Scientist: The target is the DUF7079 domain-containing protein from Pseudomonadaceae.

Target sequence: MNDPARESVWLALSELWLDTELDEGGRAAIAGILSISGFSVDELDAIYRLEVAPVVWSNTWVTAGVWDGFDPDWLFEACRRNQQRRHSLWHRGRCRLLRRAMTAAVEKDWRKIRAQL

Starting antibody Fv: VH: QVQLVQSGAEVKKPGASVKVSCKAFGYTFTLSAIHWVRQAPGQGLEWVGWIDGKSGGTRYAQKFQGRVTMTRDTSISTAYMELSRLRSDDTAVYYCARHPLRKGRLALDYWGQGTMVTVSS VL: DIQMTQSPSSVSASVGDRVTIACQASQSVYSVLNWYQQRPGKAPQLLIYKASSLQSGVPSRFSGSGSGTDFTLTINSLQPEDFATYYCQQAGLPPFTFGGGTKLEIK

Predicted starting complex, target first:
């Protein structure tokens, strides 16, 4: 079941975890796409925490991470699985327990992007 | 190689509508946004609006809000801009341009050839 | 809306000259400023993005600098193909407005 608006959000948010430094221009680019997604800031934050971060977070903890962009087909399939289980107590509990490991490296940039929304 | 090919020139009367197409080649259409930029004869560039190739989400410059509609058809990698209630001061070349969504870049790296829209009585 | 002011509006120069074009934003656009070249009768082409990053395939005689509100495009050792109109564009906040253009003419 495809949701093009959500898939666009998954792509944009995944850019936070690439093995490249994000500058003001990169944050503005992500914010621009999120601003026309149709999702509220609270919904975007939930997608960030529960759907995208659990898929891509390890990229910030490996020696040679992805820097050129995550494969869209793989990303969408993985994020869709998390979307389907986002109300699961187990999934929400895991994301809460591992929140710092999943998001600490990118949370500063996410706060700056969110402020622009 | 990336290429944007636009539909041909149009001559319209005031009050009519025009729909310009922009077909993309050589890249994954849904990993980019399309911007529309116009240029009146002898004048500078004016941003009209943009559309996300994946979501279809849009934003328009205020002066066009209510008269412009941007759409896309991902199955044929084509973006469209429709401008209604045309006036003589809408006479311009209309460009589509690609904004790649990857690597945090907000720049128009490839442009279509332009579509001349002439509005005259 | 962010207003973009380009100066000068036109420049007359000779092949081999160095030309500097200025662009000023009405409020900070950080470094999210692009430069385009438009030859007569042609679509614009991206030269520089993020104020100073050279687009692939653009000759090294083009350079950009600046941040915040004041930006500069410099063309060293002008070539015949460089006689064109140059536009800056801010891409920090929609609408993504352009400067008024600077026409570079052969002397």
């Amino acid at each position: 079941m495809n949701d093009p608006a959500r898939e666009s959000v998954w792509l944009a948010l995944s850019e936070l975890w690439l093995d490249t430094e994000l500058d003001e221009g990169g944050r503005a680019a992500i914010a621009g796409i999120l601003s026309i997604s149709g999702f509220s800031v609270d919904e975007l934050d939930a997608i960030y925490r529960l759907e995208v971060a659990p898929v891509v977070w390890s990229n910030t903890w490996v020696t040679a991470g992805v820097w050129d962009g995550f494969d869209p087909d793989w990303l969408f399939e993985a994020c869709r699985r998390n979307q389907q289980r986002r109300h699961s107590l187990w999934h929400r509990g895991r994301c809460r327990l591992l929140r710092r490991a999943m998001t600490a490296a990118v949370e500063k940039d996410w706060r700056k992007i969110r402020a622009q929304l | 190689q990336v290429q944007l090919v636009q539909s041909g020139a149009e001559v319209k009367k005031p009050g009519a509508s025009v729909k310009v197409s922009c077909k993309a080649f050589g890249y994954t259409f849904t990993l980019s946004a399309i911007h529309w930029v116009r240029q009146a004869p002898g004048q500078g560039l004016e941003w009209v609006g943009w559309i996300d190739g994946k979501s279809g989400g849009t934003r328009y410059a205020q002066k066009f809000q209510g008269r412009v509609t941007m759409t896309r058809d991902t199955s044929i990698s084509t973006a469209y801009m429709e401008l209604s209630r045309l006036r003589s001061d809408d006479t311009a070349v209309y460009y589509c341009a690609r904004h790649p969504l990857r690597k945090g870049r907000l720049a128009l790296d490839y442009w279509g050839q332009g579509t001349m829209v002439t509005v005259s009585s | 809306d962010i207003q973009m002011t380009q100066s000068p509006s036109s420049v007359s120069a000779s092949v081999g000259d160095r030309v500097t074009i200025a662009c000023q934003a009405s409020q900070s656009v950080y470094s999210v400023l692009n430069w385009y070249q438009q030859r007569p009768g042609k679509a614009p082409q991206l030269l520089i993005y993020k104020a100073s990053s050279l687009q692939s395939g653009v000759p090294s005689r083009f350079s950009g600098s600046g941040s915040g509100t004041d930006f500069t495009l410099t063309i060293n050792s002008l070539q015949p193909e460089d006689f064109a109109t140059y536009y800056c564009q801010q891409a920090g906040l929609p609408p993504f407005t352009f400067g008024g253009g600077t026409k570079l003419e052969i002397k």

Colleague: All the structures and binding effects here are computed, not measured.

Scientist: Numbering sequentially along each chain, with H: for heavy and L: for light, what does H:R102K in CDR-H3 do?

Colleague: It is predicted to weaken binding greatly. The arginine forms a salt bridge with target E15, rests against target G69 and hydrogen-bonds to the backbone of target F70. The mutant cannot be placed reliably on the target. Lysine keeps the charge, so the site probably depends on arginine's broad guanidinium group, which can donate hydrogen bonds in several directions.

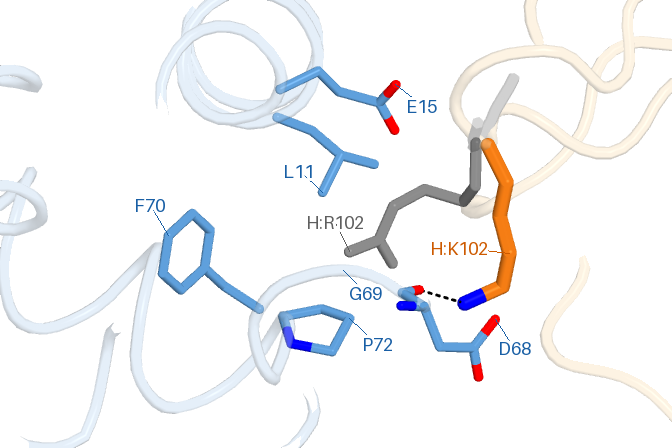
H:R102K near target E15, G69 and F70, with the old side chain gray, the new one orange and target residues blue. Here and below, any dashes link polar atoms that lie close in one sampled model; the text counts only contacts that most of the models share.

Scientist: What about H:T58Y and H:R59F in CDR-H2, with H:K103N in CDR-H3?

Colleague: Predicted binding is far weaker than for the starting design. H:T58 and H:R59 only graze the target around I36. H:K103 forms a salt bridge with target D68, and its backbone hydrogen-bonds to target E15. The new aromatic rings may crowd the interface, but without a dependable structure, no single mutation can be blamed.

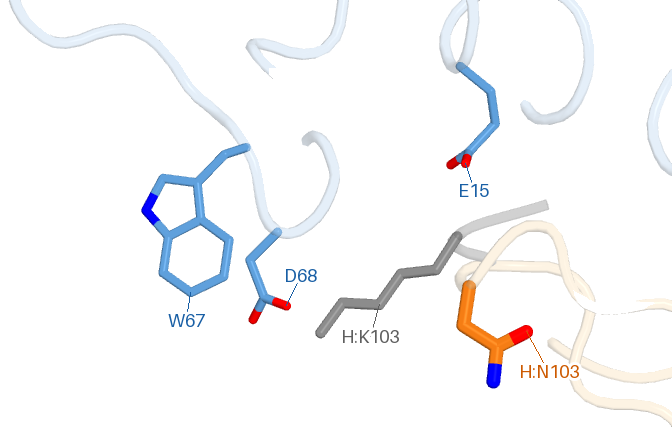
H:K103N, laid onto the earlier design's pose, beside target E15, W67 and D68.

Scientist: And H:L101Q, in CDR-H3?

Colleague: That is predicted to weaken binding sharply. The leucine lies against I33 on a target helix, while the mutant's placement is uncertain. Glutamine is similar in size but polar, which suggests that this spot needs a hydrophobic partner.

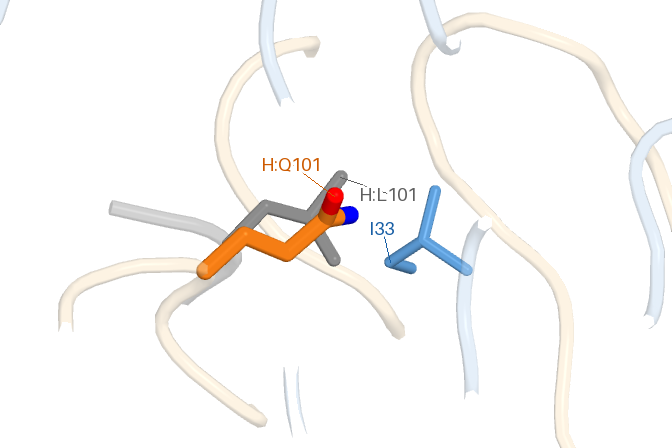
H:L101Q beside target I33.

Scientist: Suppose H:L31M in CDR-H1, H:S55E in CDR-H2 and H:L101K come together.

Colleague: Binding is expected to weaken severely, so the starting design remains the current lead. H:L31 sits against target L11 and P72, and H:S55 against target A5. The new contacts are unclear. Charged groups beside the target's nonpolar A5 and I33 could be costly, although the three effects cannot be separated.

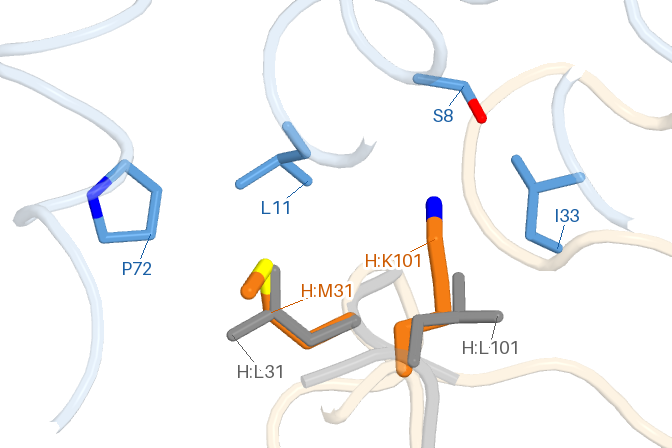
H:L101K and H:L31M, laid onto the earlier design's pose, with target L11, I33 and P72.

Scientist: How does H:K54R in CDR-H2 fare?

Colleague: It is predicted to strengthen binding greatly, and this mutant becomes the current lead. Lysine contacts target E7, S8 and F76, with a salt bridge to E7. Arginine keeps that bridge and the F76 contact, and meets target P4 in place of S8. Its longer, flat-ended side chain may fit this helical surface better.

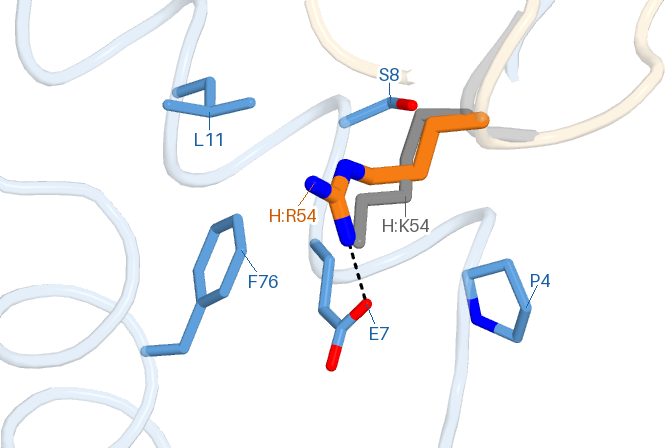
H:K54R among target P4, E7, S8 and F76.

Scientist: On that background, what comes of H:L31I, H:L101M and the CDR-H2 mutation H:G57V?

Colleague: Together they are predicted to weaken binding substantially, and none is kept. No trustworthy bound arrangement emerges. Both leucine replacements are hydrophobic, so shape may matter against target L11, P72 and I33. Alternatively, valine may not fit where H:G57 skims target I36.

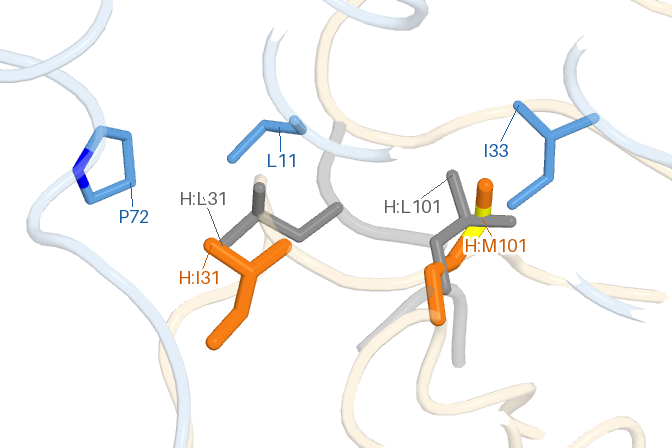
H:L101M and H:L31I with target L11, I33 and P72.

Scientist: What does L:G92Y do in CDR-L3?

Colleague: Predicted binding strengthens, so it joins H:K54R in the current lead. Glycine hardly reaches target A28, whereas tyrosine settles against it. The ring probably covers a small nonpolar patch on that helix that glycine leaves open.

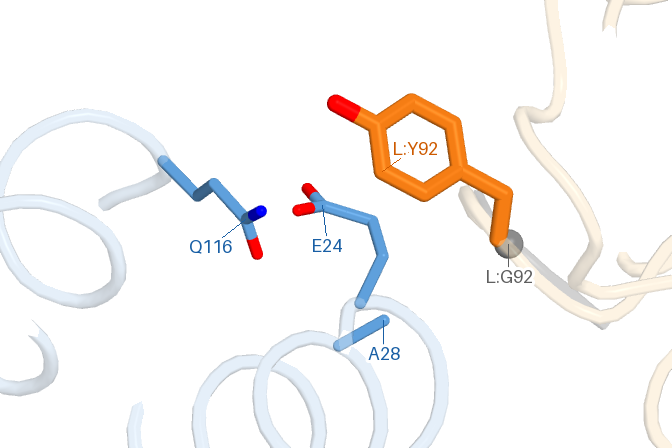
L:G92Y near target E24, A28 and Q116.

Scientist: How about H:R54L, with H:L106Y in CDR-H3 and L:S53T in CDR-L2?

Colleague: The combination is predicted to strengthen binding, and all three pass into the current lead. H:L54 gives up the salt bridge and the contacts that arginine has with target L11 and F76 in the previous lead, but lies against target P4, E7 and S8. H:Y106 meets target G25, where the leucine only brushed target A29. Neither serine nor threonine at L:53 consistently reaches the target. Elsewhere, H:D52 gains contact with target I33, and the H:S55 backbone loses a hydrogen bond to target S8.

Scientist: Which mutation is responsible?

Colleague: None is isolated. Arginine and leucine at H:54 both reach target P4, so packing may matter more there than charge. Target G25, having no side chain, may also leave room for an aromatic ring.

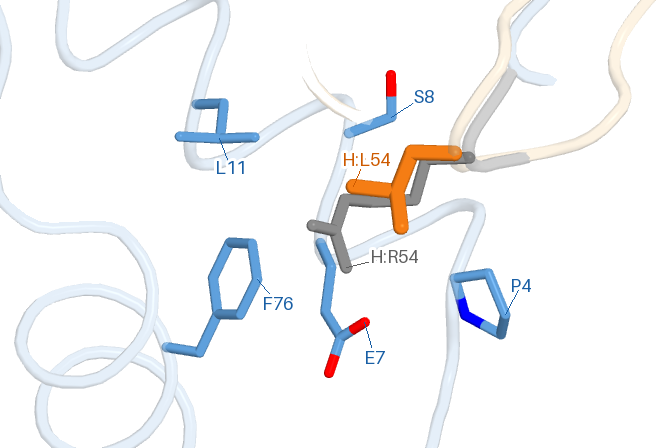
H:R54L among target P4, E7, S8, L11 and F76.

Scientist: What happens with H:G57L, H:T58M and L:Y92N?

Colleague: The prediction is much weaker binding, so the current lead stands. The mutant has no reliable docking geometry. Asparagine removes the ring that covers target A28, while the heavy-chain mutations add bulk near target I36. Either could contribute, as could losing glycine's backbone flexibility.

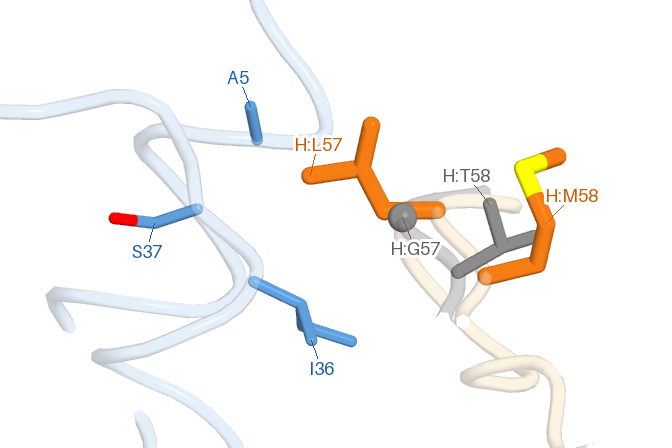
H:G57L and H:T58M near target A5, I36 and S37.

Scientist: And L:Y30H in CDR-L1?

Colleague: Predicted binding is about the same, and the current lead keeps tyrosine. Either ring rests against target E24, so the smaller one seems sufficient. H:K103 also loses its contact with target W67, at no evident cost.

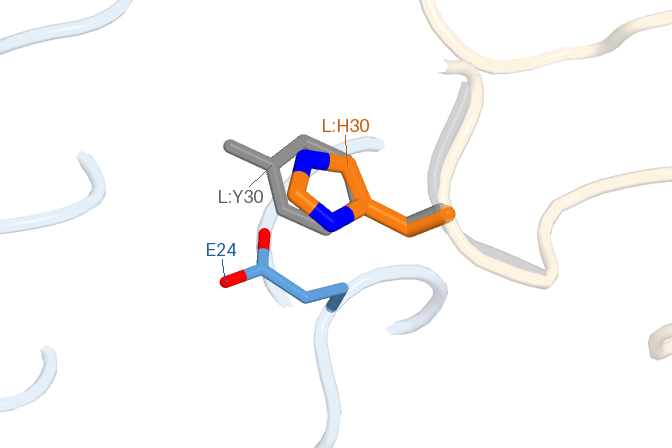
L:Y30H beside target E24.

Scientist: What is the effect of H:L31N?

Colleague: It is predicted to weaken binding, so leucine stays. Asparagine makes no lasting contact, whereas leucine touches target L11 and P72. A shorter, polar side chain presumably suits that hydrophobic patch poorly. Meanwhile, H:R59 gains contact with target I36, and H:D52 loses touch with target I33.

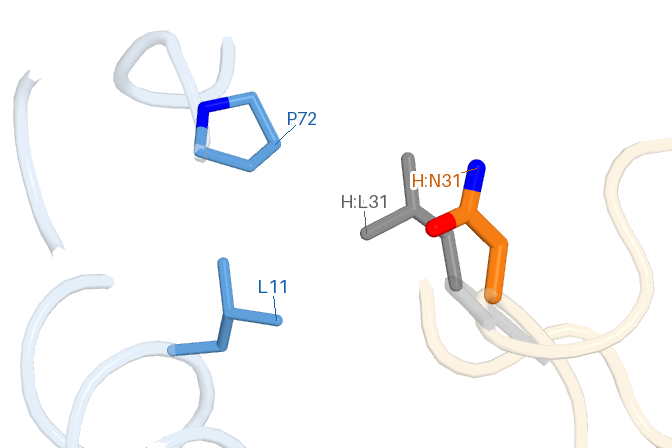
H:L31N beside target L11 and P72.

Scientist: What about H:K103G?

Colleague: It leaves predicted binding essentially unchanged and is not carried forward. Glycine loses the salt bridge to target D68 and the packing against target W67 and D68, yet retains the backbone hydrogen bond to target E15. The lysine side chain therefore seems dispensable, perhaps because its salt bridge barely repays the cost of shedding water. That also cautions against blaming the lost charge in the earlier mutant containing H:K103N.

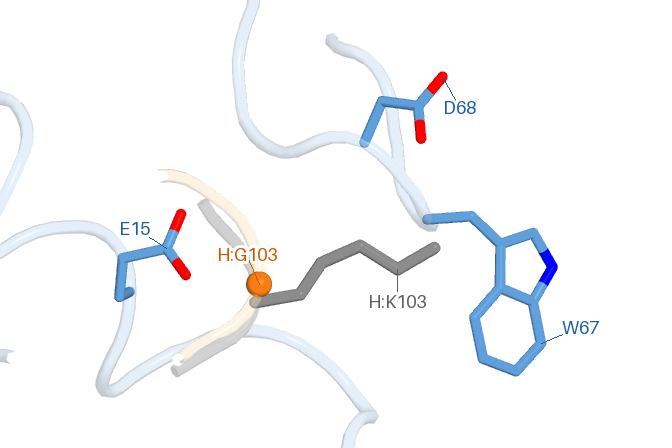
H:K103G with target E15, W67 and D68.

Scientist: How does H:S55Y compare with the current lead?

Colleague: A large weakening of binding is predicted. Serine sits against target A5, and the tyrosine mutant cannot be positioned with confidence. There may simply be too little room beside that helix for a larger residue.

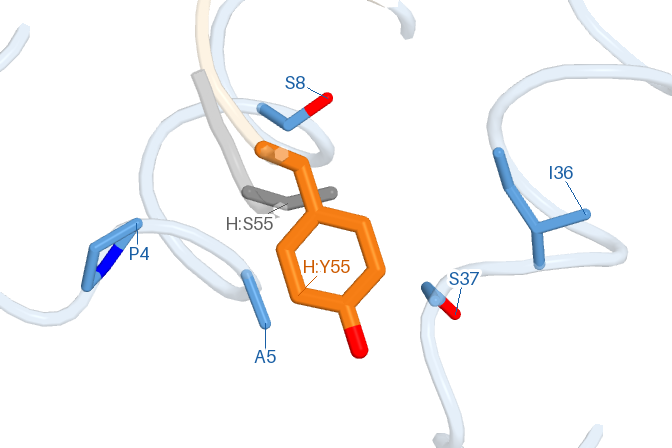
H:S55Y near target P4, A5, S8 and I36.

Scientist: And H:S55Q?

Colleague: This too is predicted to weaken binding greatly, so serine stays. What replaces its contact with target A5 is again unresolved. Since flexible, polar glutamine fares poorly as well, size is the likelier problem, which also fits the earlier mutant containing H:S55E.

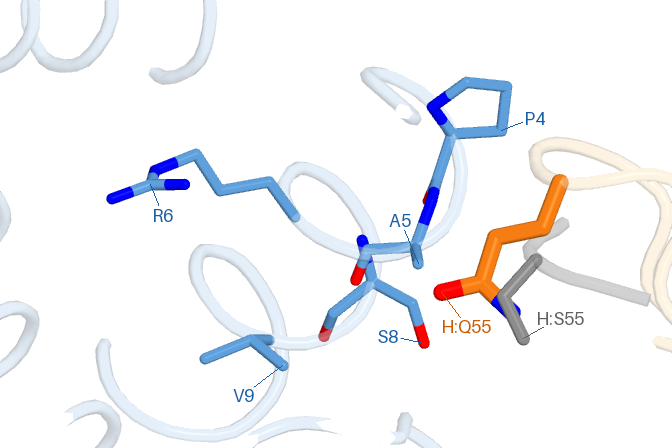
H:S55Q near target A5, R6, S8 and V9.

Scientist: Which design ranks highest overall?

Colleague: The one carrying H:K54L, H:L106Y, L:S53T and L:G92Y relative to the start. It is predicted to bind far more strongly, with a confidently modelled interface.

Its sequence: VH: QVQLVQSGAEVKKPGASVKVSCKAFGYTFTLSAIHWVRQAPGQGLEWVGWIDGLSGGTRYAQKFQGRVTMTRDTSISTAYMELSRLRSDDTAVYYCARHPLRKGRYALDYWGQGTMVTVSS VL: DIQMTQSPSSVSASVGDRVTIACQASQSVYSVLNWYQQRPGKAPQLLIYKASTLQSGVPSRFSGSGSGTDFTLTINSLQPEDFATYYCQQAYLPPFTFGGGTKLEIK

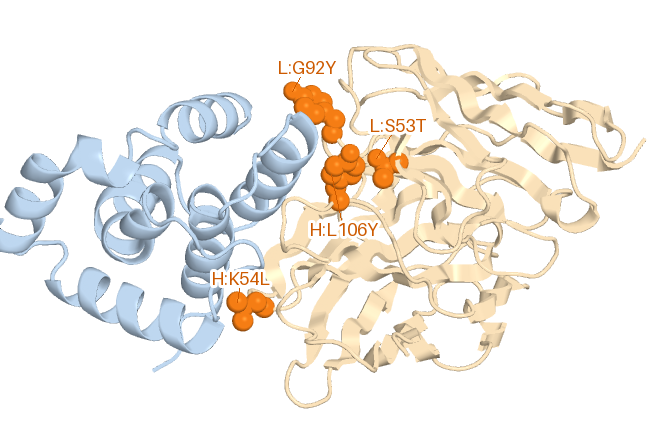
The whole final complex, with the target pale blue, the binder pale orange and side chains that differ from the start as orange spheres.

Scientist: So what does this target want from a binder?

Colleague: The predictions favor arginine at H:102 for target E15 and the F70 backbone, leucines at H:31 and H:101 for target L11, P72 and I33, and a small residue, serine, at H:55 beside target A5. H:W50 against target G32, I33 and I36, and H:D52 hydrogen-bonding to target S8, also belong to the modelled interface, though no mutant probes them.

They also favor tyrosine at L:92 over target A28, and a side chain at H:54 that reaches target P4. Leucine there and tyrosine at H:106 are supported only as part of a combination. L:30 tolerates histidine, and H:103 seems to contribute mainly through its backbone. The changes to avoid are lysine at H:102, polar residues at H:31 or H:101, and bulk at H:55. Enlarging H:G57 is suspect too, though that evidence comes only from combined mutations.